# Nanobody replacements against a Bifidobacterium pullorum tail assembly chaperone

The starting design was a 116-residue nanobody (VHH) set against a mostly helical surface of the tail assembly chaperone from Bifidobacterium pullorum, or possibly one domain of it. Nothing here was measured: every structure and outcome is a prediction.

Target sequence: MTAKNKKTDNVTETLDDIKTRIEVLHDLPDLTPPNRLNVRQSGETAVTYEMVREAFTQMQEDKDSDLTVTAAVSYINEKMDAWMRLVAVDEAKYDEWAQGREPFELAGAFIALIGFYKGELGKSRRSAKPTPAAESN

Starting design: QVQLQESGGGLVQAGGSLRLSCVASGRTFGNILDVWFRQAPGKERKFVAAISGKVIQYAESVKGRFTISRDNAKNTVHLQMNSLKPEDTAVYYCHSFDFEEFESYWGKGTQVTVSS

Numbering runs sequentially along each chain and follows no antibody scheme.

From CDR3, F97 rested on target A107, G108 and I111, and F99 on target V52, F56, I76 and I111. F102 lay among target Y49, V52, R53, I111, I114 and G115, while E103 formed a salt bridge with target R21.

From CDR1, N31 and L33 met target F56, with L33 also reaching target V69. The binder's V35 and framework residues F37 and F47 gathered around target F104, and framework R45 paired with target E23. From CDR2, V55 and Q57 lay against target V69, and Q57 hydrogen-bonded to target T70.

## 1. F97H+F102E

In terms of binding the target, F97H+F102E presumably made the binder far inferior to the running best, here the starting design. The mutant could not be placed with confidence. Both CDR3 phenylalanines had covered largely nonpolar surface around target I111, where a polar ring and a carboxylate would probably be costly to bury. Their separate effects remained unknown.

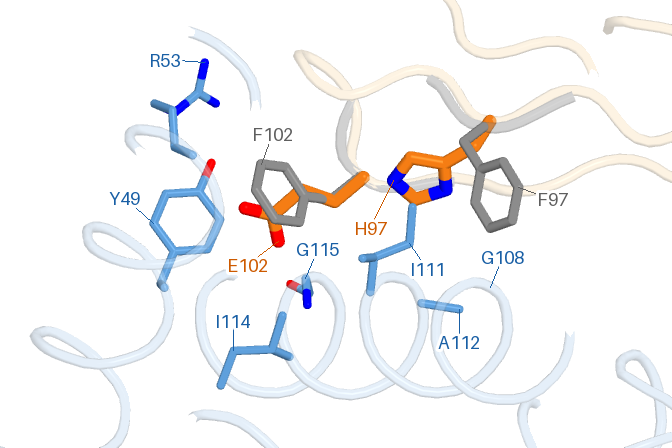
F97H+F102E laid onto the earlier design's pose, with old side chains gray, new ones orange and target residues, including Y49, R53, G108 and I111, blue. Here and below, any dashes link polar atoms that lie close in one sampled model; the text counts only contacts that most of the models share.

## 2. I56N+H95N

Under I56N+H95N, the predicted affinity moved sharply downward, and no reliable pose emerged. I56 in CDR2 had made no consistent target contact, and H95 in CDR3 only grazed target G108. Such sparse contacts did not explain the result, though either residue may have supported the binder's own structure.

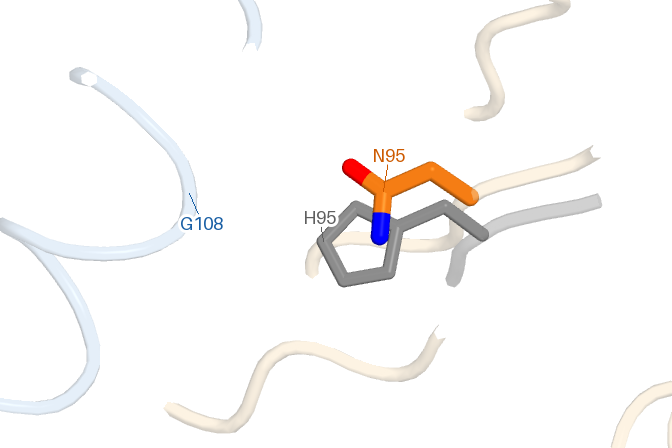
H95N beside target G108.

## 3. S52A

With S52A, predicted binding went up. Serine at this CDR2 position had only brushed target F56, M59 and Q60, whereas alanine packed against F56 and M59. Removing the hydroxyl probably suited these nonpolar neighbours.

The binder's N31 also gained a hydrogen bond to target Q60, and V55 settled on target M59, although E103 came near the like charge of target E13. S52A was carried forward.

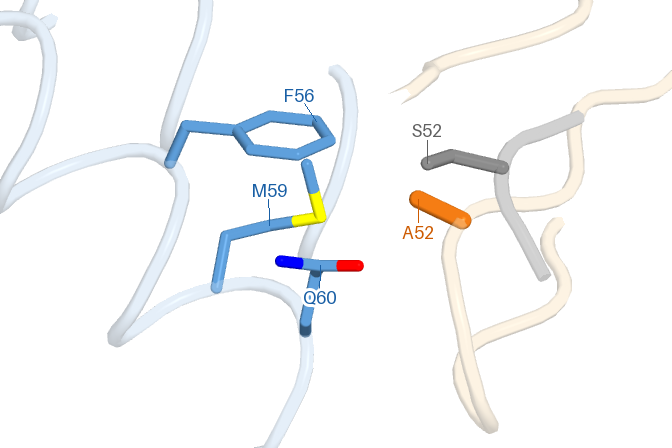
S52A with target F56, M59 and Q60.

## 4. N31W+V55F

The change N31W+V55F loosened the binder's modelled hold on the target. In CDR1, tryptophan lay against target F56 and Q60 but lacked the asparagine's hydrogen bond to Q60. In CDR2, phenylalanine met target V69, where valine had rested on target M59 and Q60.

The binder's A52 also lost target M59, and Q57 lost its bond to the target V69 backbone. New framework contacts apparently did not compensate, and neither replacement could be singled out.

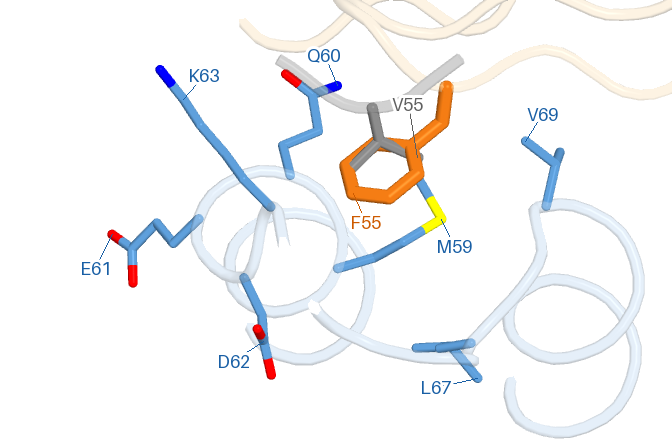
V55F near target M59, Q60, L67 and V69.

## 5. Q57Y

The Q57Y mutant's predicted binding fell far short of the running best. This CDR2 glutamine had packed on target V69 and hydrogen-bonded to target T70 and to the backbone of both residues. Tyrosine gave all that up and lay against target F104, while the binder's L33 and A50 lost target V69. The site seemed to need a compact polar group able to reach the backbone.

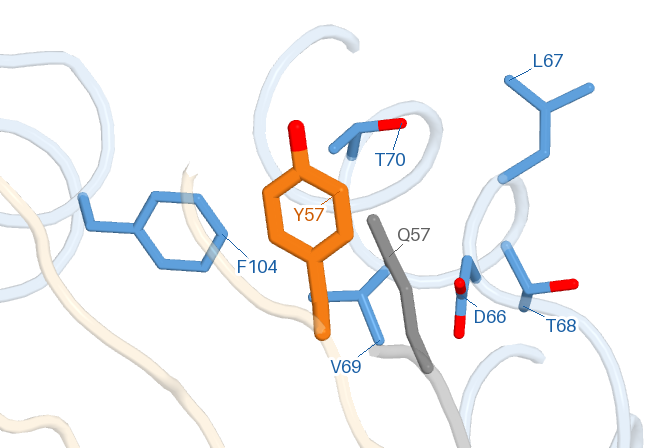
Q57Y with target V69, T70 and F104.

## 6. N31S+F99P

For N31S+F99P, computed binding was much lower. Serine kept neither N31's contact with target F56 nor its hydrogen bond to target Q60. Proline only skimmed target Q60, leaving the patch of target V52, F56, I76 and I111 that F99 had filled.

The binder shifted, and L33 came off target F56 and V69. Lost nonpolar coverage and proline's constraint on CDR3 were plausible causes, but the loss of N31 may also have counted.

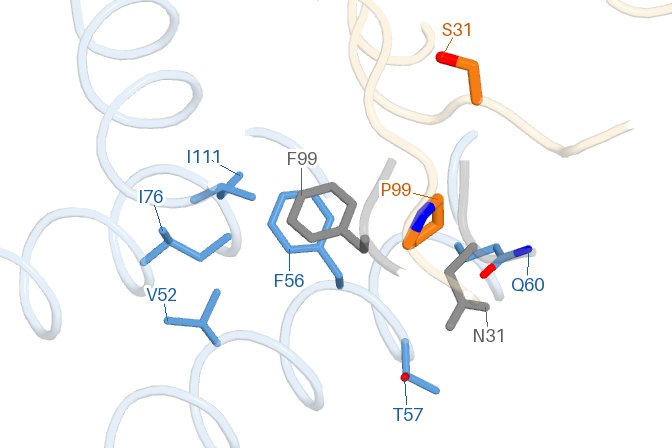
N31S+F99P with target V52, F56, Q60, I76 and I111.

## 7. V35A+A52W

V35A+A52W presumably left the binder far inferior to the running best, with no dependable pose. V35 in CDR1 had touched target F104, and A52 in CDR2 had fitted against target F56 and M59. Shrinking the first may have opened a gap, while tryptophan may have overfilled the space around the second.

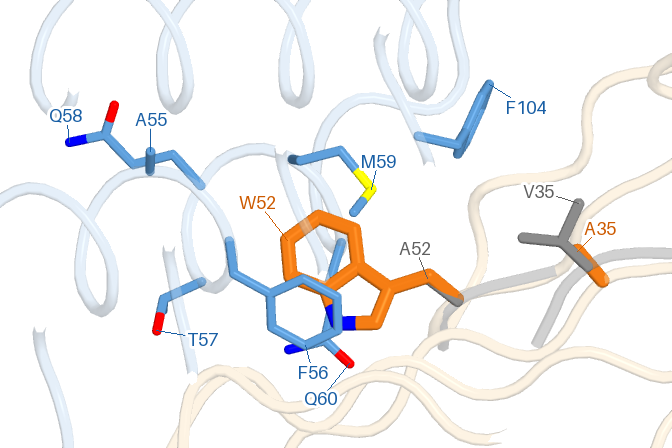
V35A+A52W laid onto the earlier design's pose, near target F56, M59 and F104.

## 8. E103L

Under E103L, the predicted affinity moved downward. The CDR3 glutamate had formed a salt bridge with target R21, whereas leucine made only glancing contact with target I111. The binder's A52 also lost target M59. The salt bridge was apparently worth more than relief from the nearby negative charge of target E13.

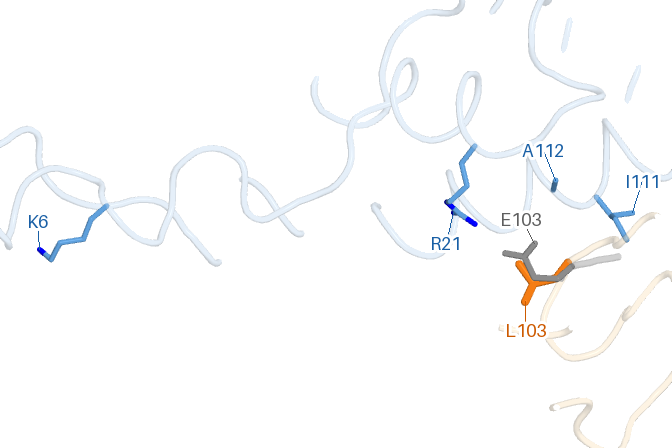
E103L with target R21, I111 and A112.

## 9. E103S+S104R

With E103S+S104R, predicted binding went down steeply, and the mutant found no convincing placement. The pair removed the CDR3 acid that bridged to target R21 and put a long, positive side chain where serine had sat against target G108. Both lost attraction and crowding against the helix could have contributed.

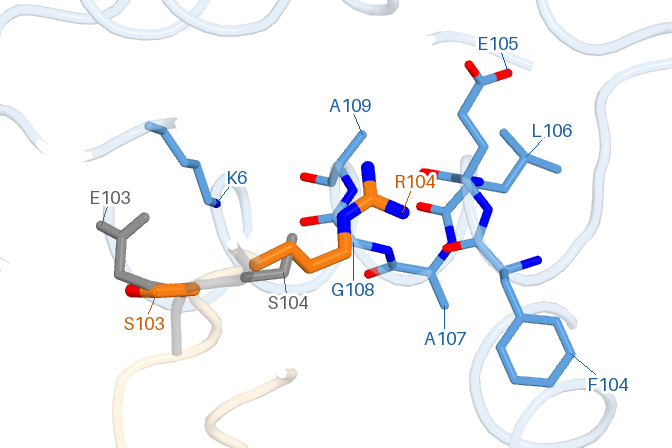
E103S+S104R laid onto the earlier design's pose, near target F104, E105, G108 and A109.

## 10. V55K+F97I

The change V55K+F97I tightened the binder's modelled hold on the target. In CDR2, lysine kept valine's packing on target M59, gave up target Q60, and added hydrogen bonds to the backbone of target M59 and L67. Its long chain and terminal amine seemed suited to reaching carbonyls where helix gave way to loop.

In CDR3, isoleucine still covered target A107, G108 and I111, though no longer target F104. The binder's L33 moved from target V69 to F104, and N31 gained a hydrogen bond to target T57. Neither replacement was tested alone, and both were carried forward with S52A.

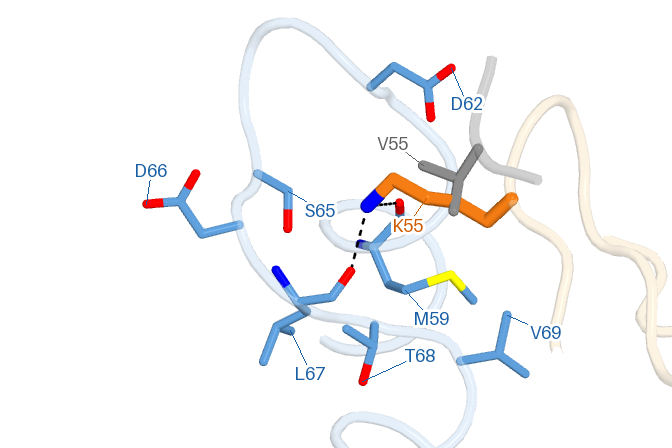
V55K with target M59, D62, L67 and V69.

## 11. H95R+F99M

The H95R+F99M mutant's predicted binding underperformed the running best by a wide margin. Arginine reached the backbone of target E105, where histidine had only brushed target F104 and G108. Methionine retained target F56 and I111 but lost target I76.

The binder's L33 also came off target F104, and I97 off target A107. The added hydrogen bond apparently could not offset thinner packing, whichever CDR3 replacement was responsible.

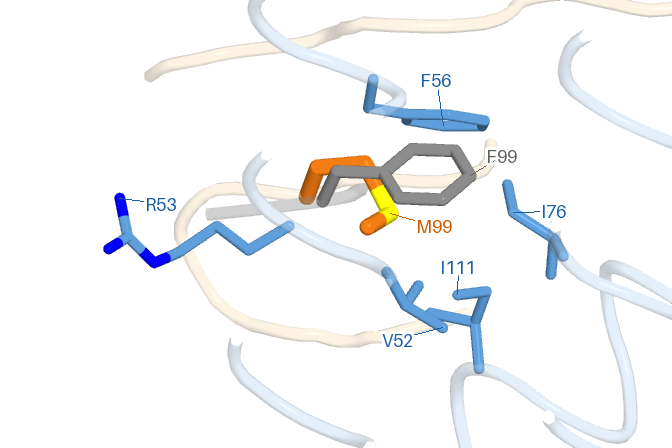
F99M with target V52, F56, I76 and I111.

## 12. I56T+Q57D

For I56T+Q57D, computed binding was about steady. Threonine, like isoleucine, hardly met target V69. Aspartate kept the contact with V69 and the hydrogen bond to target T70, and also bonded to the backbone of both. Unlike tyrosine, this short polar residue seemed able to do the glutamine's job. The pair was not carried forward.

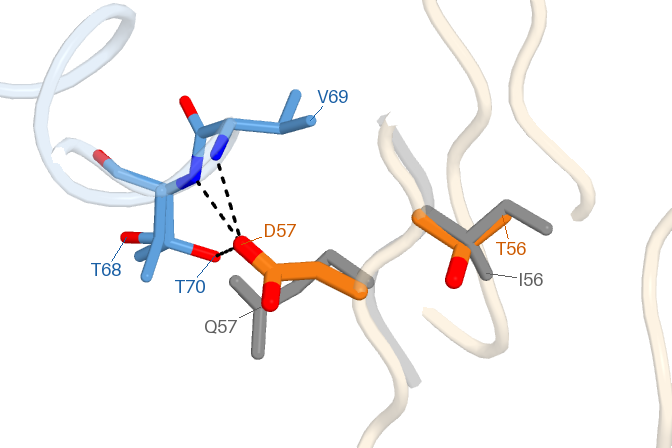
I56T+Q57D with target T68, V69 and T70.

## 13. D98Y

In terms of binding the target, D98Y presumably made the binder inferior to the running best. Both side chains at this CDR3 position only grazed target I111, and the neighbouring F99 actually gained contact with target V52. The contacts did not account for the decline; the aspartate may have helped shape the loop.

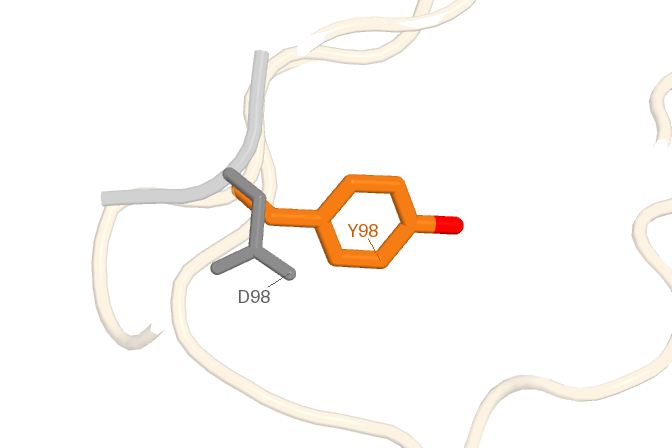
D98Y, with no target residue close enough to be drawn.

## 14. I32L+F99R

Under I32L+F99R, the predicted affinity moved far downward. Position 32 in CDR1, previously just brushing target F56 and Q60, made a backbone hydrogen bond to Q60. R99 made one to target R53 but abandoned the phenylalanine's packing on target F56, I76 and I111.

The binder's N31 also lost target F56, T57 and Q60. A charged side chain probably suited the nonpolar patch poorly, though I32L may have shared in the disruption.

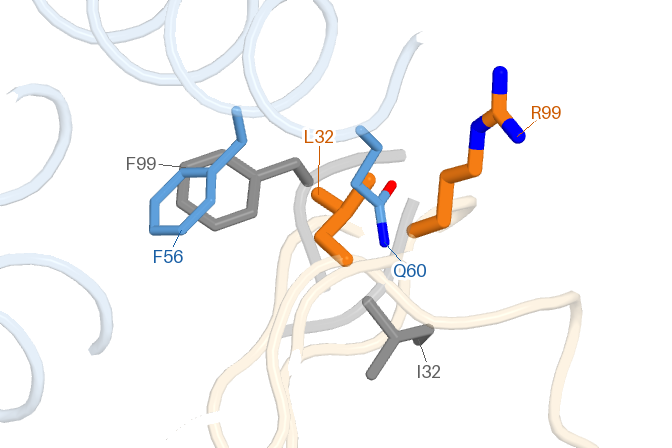
I32L+F99R with the old binder laid onto the new pose, beside target F56 and Q60.

## 15. K55Y+S104R

With K55Y+S104R, predicted binding went down a long way. Tyrosine stayed on target M59 but exchanged the lysine's bonds to the target M59 and L67 backbone for one to the target D62 backbone.

Arginine touched target I22 and G108, lost the serine's hydrogen bond to the G108 backbone, and brought positive charge close to target R21. That repulsion would fit both mutants containing S104R, although neither isolated it.

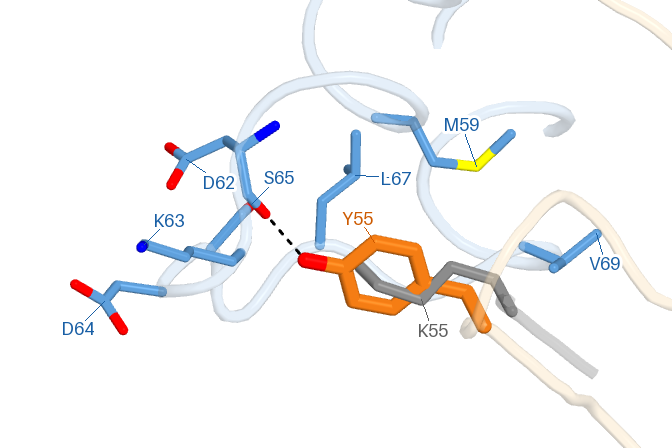
K55Y with target M59, D62, K63 and L67.

## 16. I56T

The change I56T left the binder's modelled hold neither tighter nor looser. Position 56 remained at the fringe of target V69, while the binder's Q57 gained a bond to the target T70 backbone. This suggested that Q57D had also been roughly neutral in mutant 12. I56T was not kept.

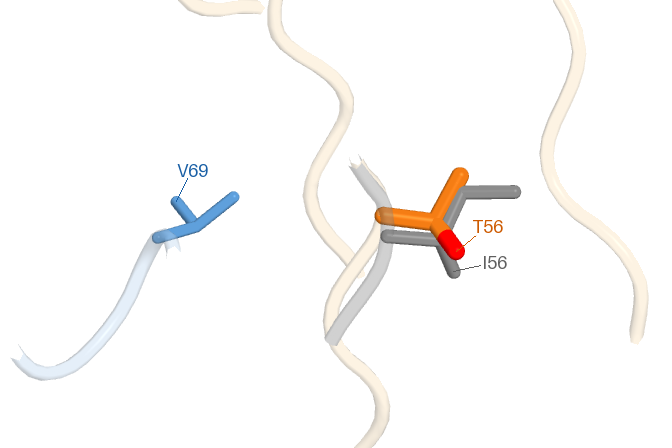
I56T beside target V69.

## 17. G53L+F99Y

The G53L+F99Y mutant's predicted binding underperformed the running best. In CDR2, leucine packed against target Q60 and made a backbone hydrogen bond to it, where glycine had scarcely touched. Tyrosine kept the contacts of F99 with target F56, I76 and I111 and added target V52.

These richer contacts did not explain the outcome. Burying a hydroxyl or losing glycine's flexibility might have carried a cost.

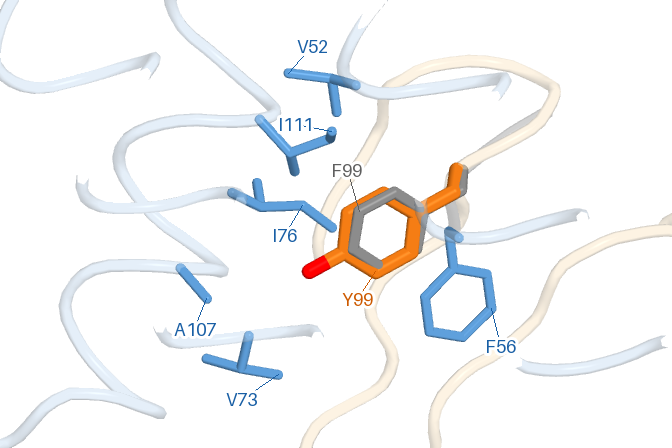
F99Y with target V52, F56, V73, I76 and I111.

## 18. L33Y+S104A

For L33Y+S104A, computed binding was far lower. The CDR1 leucine had spanned target F56 and F104; tyrosine kept F104 but traded F56 for target V69 and V73. Alanine lost the serine's hydrogen bond to the target G108 backbone and most of its contact there.

The binder's F47 also lost target E102, and I97 lost target A107. Either the larger ring or the missing hydroxyl could have unsettled the fit.

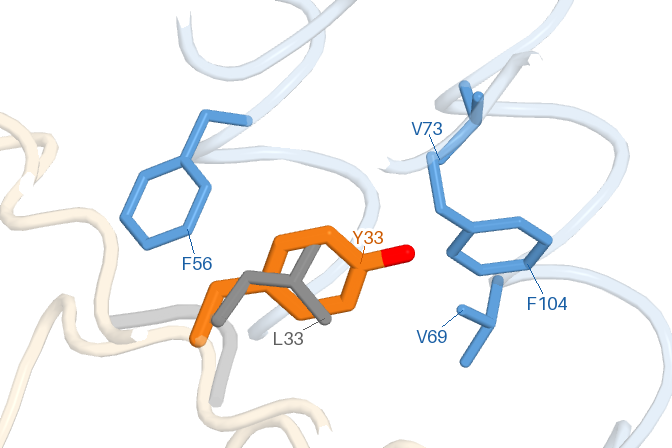
L33Y with target F56, V69, V73 and F104.

## The final design

The best design overall was mutant 10, carrying S52A+V55K+F97I. Its predicted binding was far better than that of the starting design, and its interface was modelled with confidence.

Final sequence: QVQLQESGGGLVQAGGSLRLSCVASGRTFGNILDVWFRQAPGKERKFVAAIAGKKIQYAESVKGRFTISRDNAKNTVHLQMNSLKPEDTAVYYCHSIDFEEFESYWGKGTQVTVSS

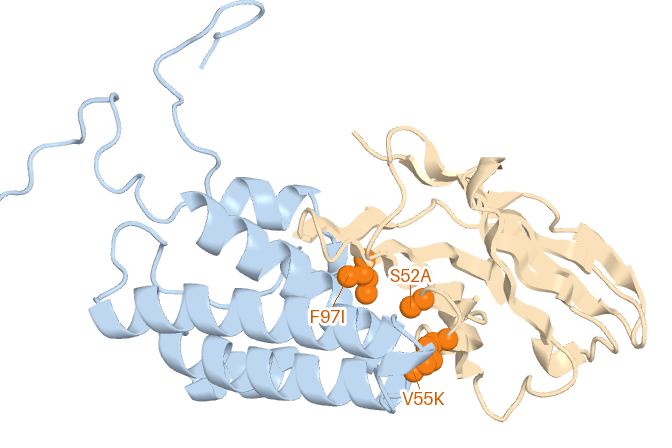
The whole final complex, with the target pale blue, the binder pale orange and side chains that differ from the start as orange spheres.

## What this target wants from a binder

The predictions favored nonpolar coverage of the helical surface around target F56, F104 and I111. CDR3 supplied isoleucine at 97 and phenylalanines at 99 and 102, while binder L33, V35, F37, F47 and A50 surrounded target F104. Every mutant that replaced F99 had weaker predicted binding, though each carried a second replacement. At binder position 52, a small nonpolar alanine was favored over serine.

Around this core, the predictions favored well-placed polar groups. Binder position 57 suited glutamine or aspartate facing target T70, and position 103 suited an acid facing target R21. On the evidence of paired replacements, lysine fitted at 55 against the target M59 and L67 backbone, asparagine at 31 against target T57 and Q60, and serine at 104 against target G108.

The predictions argued against tyrosine at binder positions 57 and 98 and against leucine at 103. Less directly, they disfavored charge at 99 or 102, arginine at 104, and new aromatic bulk at 31, 33, 52 or 55. Additional contacts alone did not ensure better predicted binding.